Engineer: A methionine on a target loop lies against several side chains of this nanobody. The target is LolA, the bacterial outer membrane lipoprotein carrier protein.

Target sequence: MFRRRLLHHGPSHFRQRGDVLRFRLPRGIARRGRFGLLGLILLLPLLTAWADSWEGLRAAAQGITSLEARFVQKKTLPMLARPFLSEGRFSYQAPDRLRWEYDRPVRSVLIVNGRDIKRYRKERDGWREDTGAALSVMQTVMEEILHWQQGRFDANPHFEATLETGSEPKVTLTPKDPAWRKMLRRIELTLSRRQAGVMQSVRVVEDERSFTLLEFGQVAVNRPLPAARFRDVE

Starting nanobody: EVQLVESGGGLVQPGRSLTLSCAASGFTGSDLVDGWYRQAPGKQRELVAAIFGDSTNYADSVKGRFTISRDNAKNSIYLQMNSLRPEDTALYYCARHRMELFLSYIVWGQGTQVTVSS

Predicted structure:
């Protein structure tokens, strides 16, 4: 029963608090920390200090030379009775290498190595490489992911960005191009409270009934990664 | 670019059947969600049926009467409508969700009118 489940989860979880100037640490802590002041005050600066400014996000990202994570993707569409679930893995090697791999339900691999991008899909008789126009959309998406991973939000030529600080730090990206706004309302990135420079989740909102939630887990940073990870489909 | 063209609408008597067809052009693949929607005058557009891989979903008002199918070789989506009722009268739209990684968007057809009257 596609329609009953698709609309009830989106807007209620993504309360945004506006621009960077309104979410400076003293105001954010005052809203959330009043109900446990001594303990929360001591812990909040240590847990979220890297996410108090655009400069802090960029500095924390510079401390990440590599990253591996698993993700669960939940896509809500009006046509689906239940969200469409996907699972996969993400690998990053600074400054410009990515591997985005879906494991279920259908295997696919997207590899970015500098400006070289390749996408493969698993078919019954082996891997098939995508070519042509399918890659141009993927290049744009991967360039944006690289920007996010580098902490580069506020100087993005394609998006306006706001930073909400405090106990749940978030970056909200809104497309500048009116044509893009017809297809993509906003992107919301929730930043990790436990690991500086790490995104906890990404919510992509096409419209009020169509959105995708990515949740990252099992995040390991700064471990050696083989070069083949960003070259070979395997 | 994906384009969707519906056909098969018309005027029919209650209890009769119609088959709607949707010819799609452009990108194909197994990760597409296709469906039929309808909109009666003065009402909101509502989902009628959807197909994704081997899974189908139907609005309660059409279960047992309507069947969605897809022919991937012809890049076509069908809606078999049996036991039609006057309340099935609506403009019927074919729709396709294209999914690119975590992005998606919906493509709509122009619509085909189905009128069920005695």
């Amino acid at each position: 029963m596609f329609r009953r489940r698709l609309l009830h989860h989106g807007p209620s979880h993504f309360r945004q608090r506006g621009d960077v100037l309104r979410f400076r640490l003293p105001r954010g802590i005052a809203r959330r920390g009043r109900f446990g002041l001594l303990g929360l005050i001591l812990l909040l600066p240590l847990l979220t200090a890297w996410a108090d400014s655009w400069e802090g996000l960029r500095a924390a990202a510079q401390g990440i030379t590599s990253l591996e994570a698993r993700f669960v993707q939940k896509k809500t569409l009006p046509m689906l009775a239940r969200p469409f679930l996907s699972e996969g893995r993400f690998s990053y090697q600074a400054p410009d290498r990515l591997r985005w791999e879906y494991d279920r339900p259908v295997r696919s691999v997207l590899i970015v190595n500098g400006r070289d991008i390749k996408r493969y899909r698993k078919e019954r008789d082996g891997w098939r490489e995508d070519t042509g126009a399918a890659l141009s959309v993927m290049q744009t998406v991967m360039e944006e992911i690289l920007h996010w991973q580098q902490g580069r939000f506020d100087a993005n030529p394609h998006f306006e960005a706001t930073l909400e600080t405090g106990s749940e730090p978030k970056v909200t990206l809104t497309p500048k191009d009116p044509a893009w706004r017809k297809m993509l309302r906003r992107i919301e990135l929730t930043l990790s409270r436990r690991q500086a420079g790490v995104m906890q989740s990404v919510r992509v909102v096409e419209d009020e009934r169509s959105f995708t939630l990515l949740e990252f887990g099992q995040v390991a940073v700064n471990r050696p990664l083989p070069a083949a990870r960003f070259r070979d489909v395997e | 670019e994906v384009q969707l063209v519906e056909s098969g609408g018309g005027l029919v008597q209650p209890g009769r059947s119609l088959t709607l067809s949707c010819a799609a052009s452009g990108f194909t693949g197994s990760d597409l969600v296709d469906g039929w929607y309808r909109q009666a005058p003065g009402k909101q557009r509502e989902l009628v049926a959807a197909i994704f891989g081997d899974s189908t979903n139907y609005a309660d008002s059409v279960k047992g009467r309507f069947t969605i199918s897809r022919d991937n070789a012809k890049n076509s989506i069908y809606l078999q409508m049996n036991s039609l009722r006057p309340e099935d009268t609506a403009l019927y739209y074919c729709a396709r969700h294209r999914m690119e990684l975590f992005l998606s968007y919906i493509v709509w057809g122009q619509g085909t009118q189905v009128t069920v009257s005695s």

How do they meet?

Analyst: That is target M79, with each chain numbered sequentially rather than by an antibody scheme. Binder L47, A50 and H97 surround it, while CDR3 sets L101 and F102 among the target's nonpolar strand and helix residues. All structures and binding effects here are computed, not measured.

Engineer: The best design so far is our template for each trial. What does N57F in CDR2 do?

Analyst: Computed binding holds level. The asparagine grazes target M79 and A81, whereas phenylalanine rests on target P105. The new contact brings no evident benefit, so N57 stays.

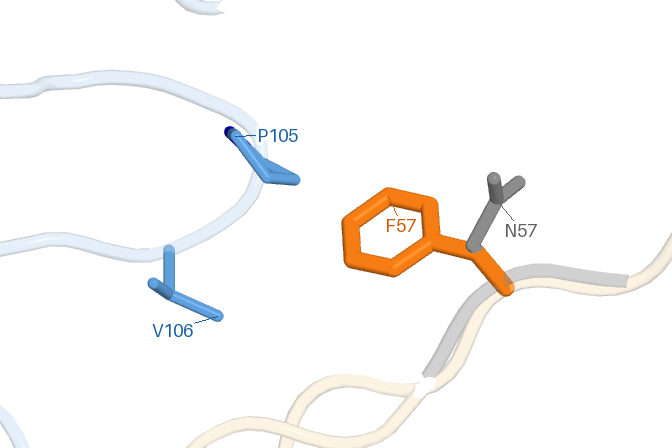
N57F near target P105 and V106, with the old binder overlaid on the new pose, the old side chain gray, the new one orange and target residues blue. Each close-up shows one of several predicted models, with close polar atoms joined by dashes; the text goes by what most predictions agree on, which may be fewer bonds.

Engineer: And F102Y in CDR3?

Analyst: Predicted binding is about the same. Phenylalanine lies against target V141, I145, V204, T212 and L214. In a shifted pose, tyrosine keeps V141, meets target W100, Y102, L110, M138 and M142, and hydrogen-bonds to target S108. One nonpolar patch seems to substitute for another. The template keeps F102.

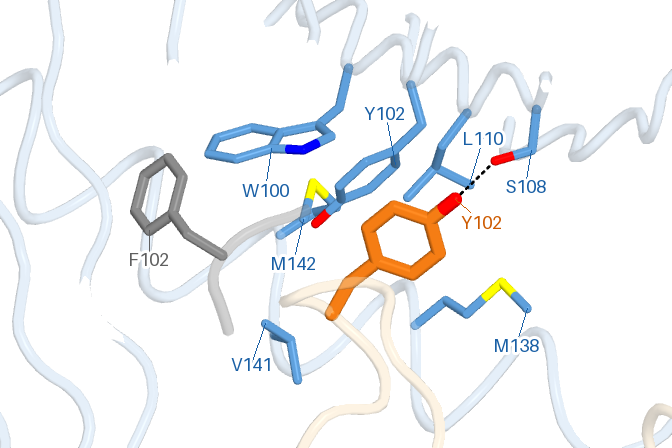
F102Y with target W100, Y102, S108 and M138, the old binder overlaid on the new pose.

Engineer: What about G53Q in CDR2?

Analyst: It makes a better predicted binder and becomes the template. Glycine has no stable target contact, and glutamine only brushes target V106. The pose moves, but so light a touch does not explain the gain.

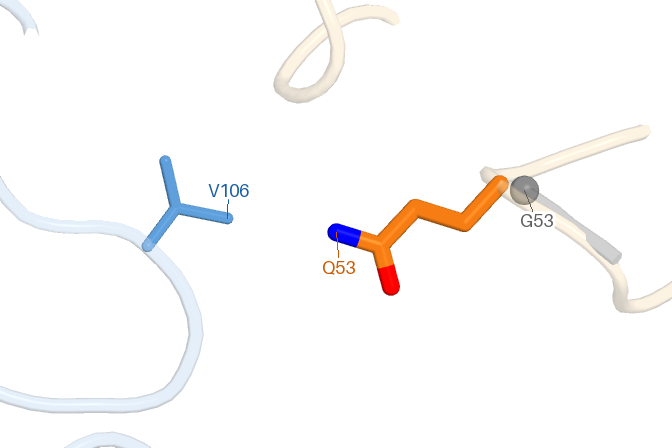
G53Q beside target V106.

Engineer: How does L101G in CDR3 fare?

Analyst: Computed binding is essentially unchanged, so L101 stays. Glycine gives up leucine's packing on target W100 and M138, but keeps the backbone hydrogen bond to target Q73 and adds one to K75. Backbone bonding may offset the missing side chain.

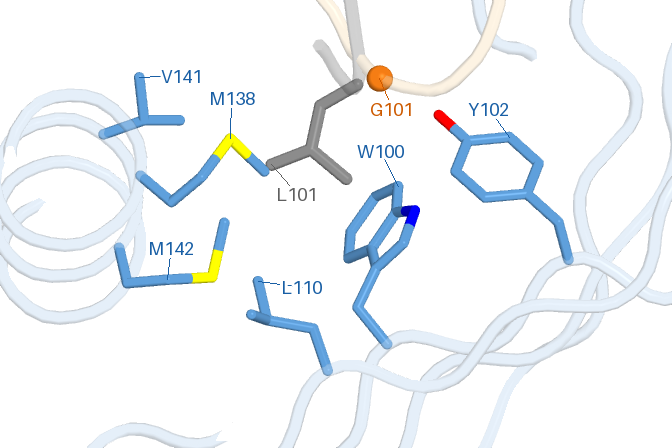
L101G with target W100, Y102 and M138.

Engineer: Suppose S30T in CDR1 comes with L101K.

Analyst: Computed binding goes down, and neither swap is kept. Binder position 30 skims target V106 either way. Lysine loses leucine's nonpolar contacts and puts a positive charge near target R119, while binder F102 loses a backbone hydrogen bond to target T212. Since glycine is tolerated at 101, repulsion is a likelier cause than lost packing, though the swaps are not separated.

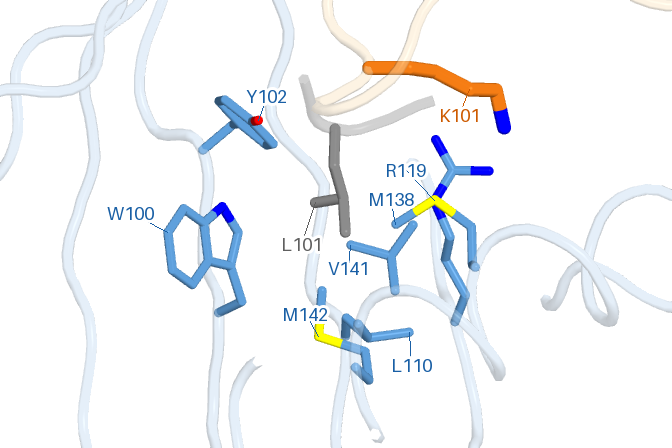
L101K with target R119, W100 and M138.

Engineer: What happens with V33W in CDR1 and A50W in CDR2?

Analyst: That is a far poorer predicted binder, so the template stands. Binder V33 normally sits against target M79 and L80, and A50 against M79. The variant has no reliable pose, so its contacts are unknown. Tryptophans may simply be too large to fit around this loop.

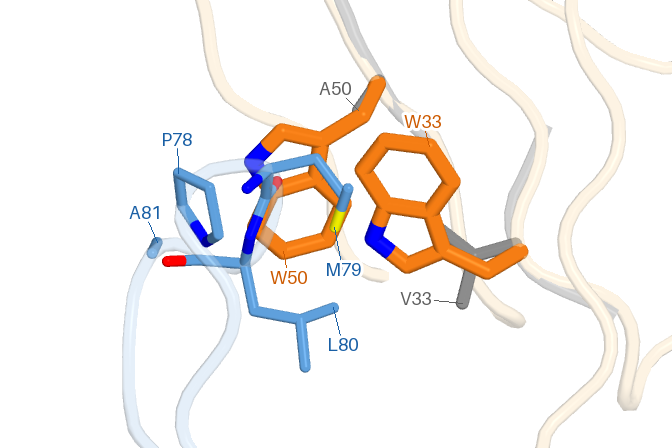
V33W and A50W overlaid on the earlier design's pose, with target P78, M79, L80 and A81.

Engineer: And L32D with D34T, both in CDR1?

Analyst: Computed binding goes up sharply, and both enter the template. Position 32 makes no lasting target contact before or after, and position 34 gains only a light touch on target M79. Binder D31 loses its salt bridge to target R121, while binder R98 no longer sits near that like charge. These contacts do not account for so large a gain; an effect on CDR1's shape is possible.

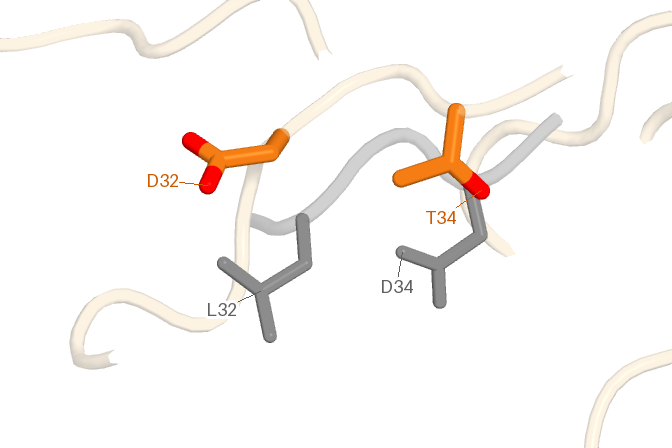
L32D and D34T, with no target residue close enough to be drawn.

Engineer: What comes of V33P with H97Q in CDR3?

Analyst: The pair gives a better predicted binder and is carried forward. Proline keeps valine's contacts with target M79 and L80. Glutamine keeps histidine's with target L77 and M79 but drops the hydrogen bond to E206. Other hydrogen bonds also go, while binder L47 gains packing on target P78, and binder M99 and S104 on target L77. A closer fit around the loop may outweigh the lost bonds, but neither swap can be credited alone.

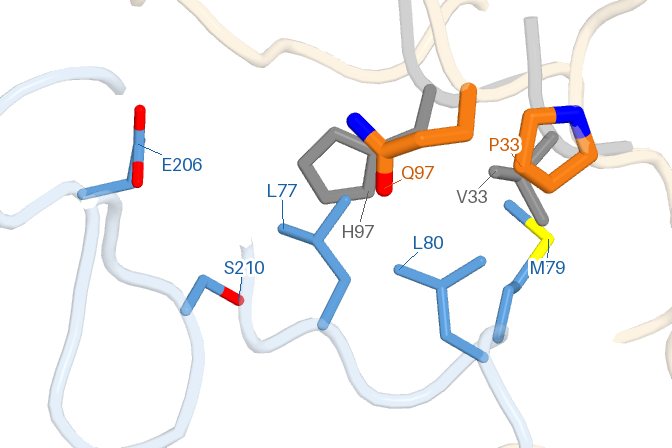
V33P and H97Q with target L77, M79, L80 and E206.

Engineer: How about G35L in CDR1 with L101V?

Analyst: Computed binding goes down steeply, and both are set aside. Leucine presses on target M79, which glycine hardly reaches, but binder P33 and Y37 lose their packing there, and binder L47 loses target P78. Valine retains target M138 and M142 while losing W100, Y102 and L110. Crowding at the loop may contribute, as may the shorter reach at 101.

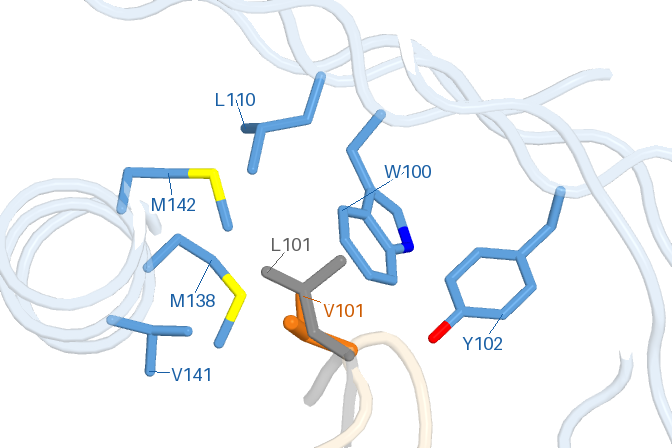
L101V with target W100, Y102, L110, M138 and M142.

Engineer: And if L101V comes with F52M in CDR2?

Analyst: This is a poorer predicted binder than the template, which stays. Methionine keeps the aromatic ring's contact with target F84 but loses L80. Valine reaches target W100, M138 and M142 but not Y102 or L110. Binder E100 also loses its salt bridge to target R121. Reduced nonpolar coverage is a plausible cost, though valine is not tested alone.

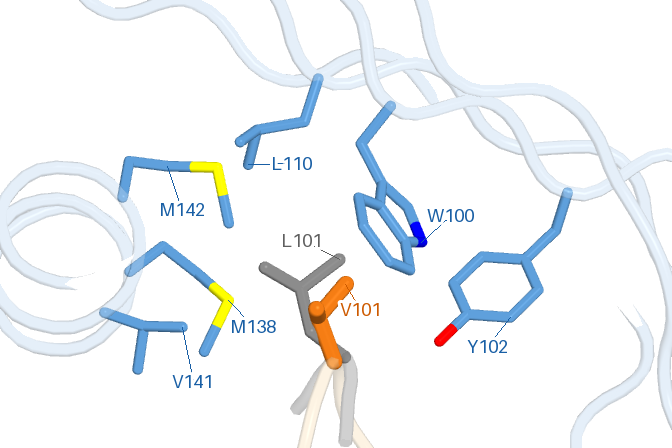
L101V among target W100, L110, M138 and M142.

Engineer: What does E100L with L101G do in CDR3?

Analyst: Predicted binding barely moves, and the template is retained. Leucine trades glutamate's salt bridges with target R119 and R121 for contact with A134, still touching M138. Glycine sheds the packing at 101 but bonds through its backbone to target Q73. New hydrogen bonds from binder F102 and S104, to target Y102 and E206 respectively, may compensate.

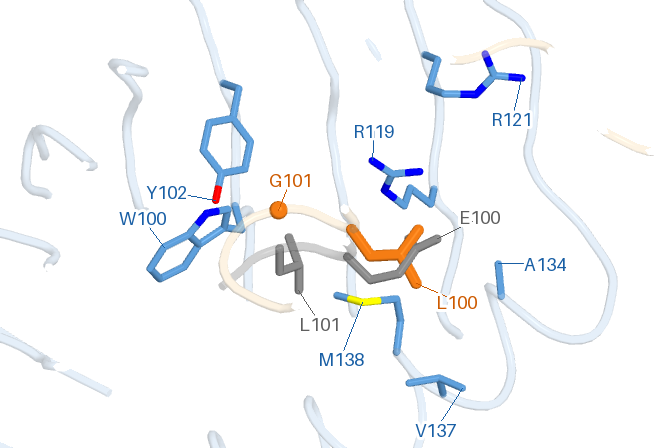
E100L and L101G with target R119, R121, A134 and M138.

Engineer: What about N57G with F102M?

Analyst: Computed binding goes up, making this the template. Glycine gives up asparagine's hydrogen bond to the target P78 backbone and its contact with A81. Methionine keeps phenylalanine's packing on target W100, I145, W148, V204 and L214, though not on V141, and the backbone bond to target K75 goes. Binder L101 gains one to target Q73. A flexible nonpolar chain may settle more easily here, but either swap could be responsible.

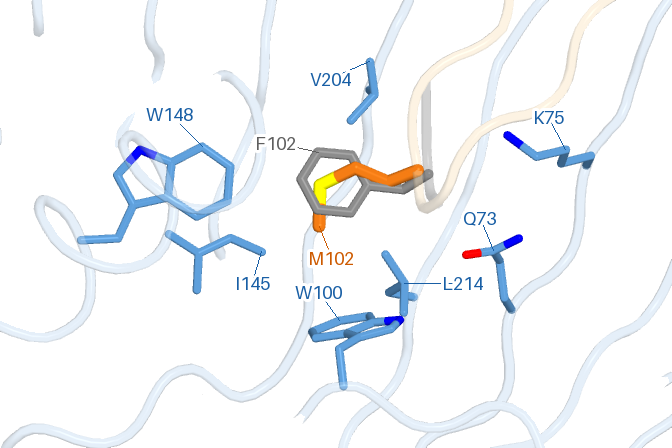
F102M with target W100, I145, W148, V204 and L214.

Engineer: And A50G with M102G?

Analyst: The result is a much poorer predicted binder, so neither is kept. Without alanine's methyl group, position 50 only grazes target M79. Glycine at 102 replaces methionine's packing with glancing contacts. The pose shifts, and CDR3 loses backbone hydrogen bonds to target Q73 and K75. Leaving both nonpolar sites underfilled probably explains the drop.

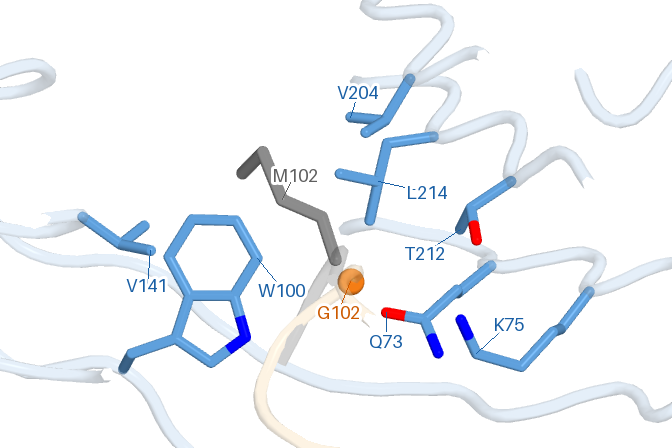
M102G with target Q73, K75, W100 and V204.

Engineer: How does A50W fare with S104T in CDR3?

Analyst: Computed binding falls a long way, and the template stands. Like alanine, tryptophan touches target M79, and it adds a hydrogen bond to that residue's backbone. Threonine keeps serine's contacts with target K75, L77 and E206 and adds a hydrogen bond to T212. Yet the pose changes, and binder P33, Y37 and L47 lose packing on target L80, M79 and P78 respectively. Both trials containing A50W fare badly, which suggests excess bulk, though neither isolates it.

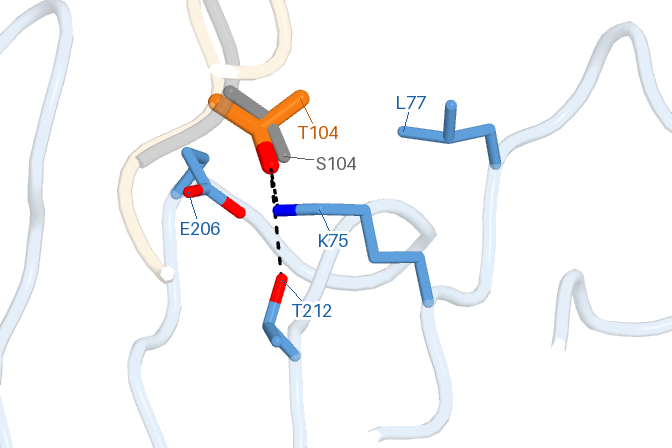
S104T with target K75, L77, E206 and T212.

Engineer: Which design ranks highest overall?

Analyst: The one carrying L32D, V33P, D34T, G53Q, N57G, H97Q and F102M, a far better predicted binder than the start.

Its sequence: EVQLVESGGGLVQPGRSLTLSCAASGFTGSDDPTGWYRQAPGKQRELVAAIFQDSTGYADSVKGRFTISRDNAKNSIYLQMNSLRPEDTALYYCARQRMELMLSYIVWGQGTQVTVSS

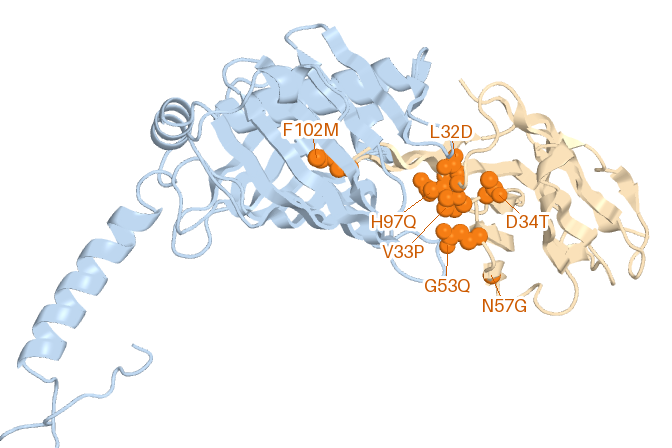
The whole final complex, with the target pale blue, the binder pale orange and side chains that differ from the start as orange spheres.

Engineer: So what does this target want from a binder?

Analyst: The predictions favor a close, mostly nonpolar fit around target L77 to L80 and F84, supplied by binder P33, Y37, L47, A50, F52, Q97, M99 and I106. They also favor a sizeable hydrophobic side chain at binder 102, such as methionine, with CDR3 backbone hydrogen bonds to target Q73, K75, Y102 and E206. Binder Q53 and the D32 and T34 pair are favored despite little direct contact, while the E100 and L101 side chains appear less essential.

Judging from paired swaps, the things to avoid are bulk at binder 35 or 50, a positive charge at 101 near target R119, and stripping binder 50 and 102 down to glycine. Tryptophan at 33, methionine at 52 and valine at 101 also appear only in poorer predicted binders.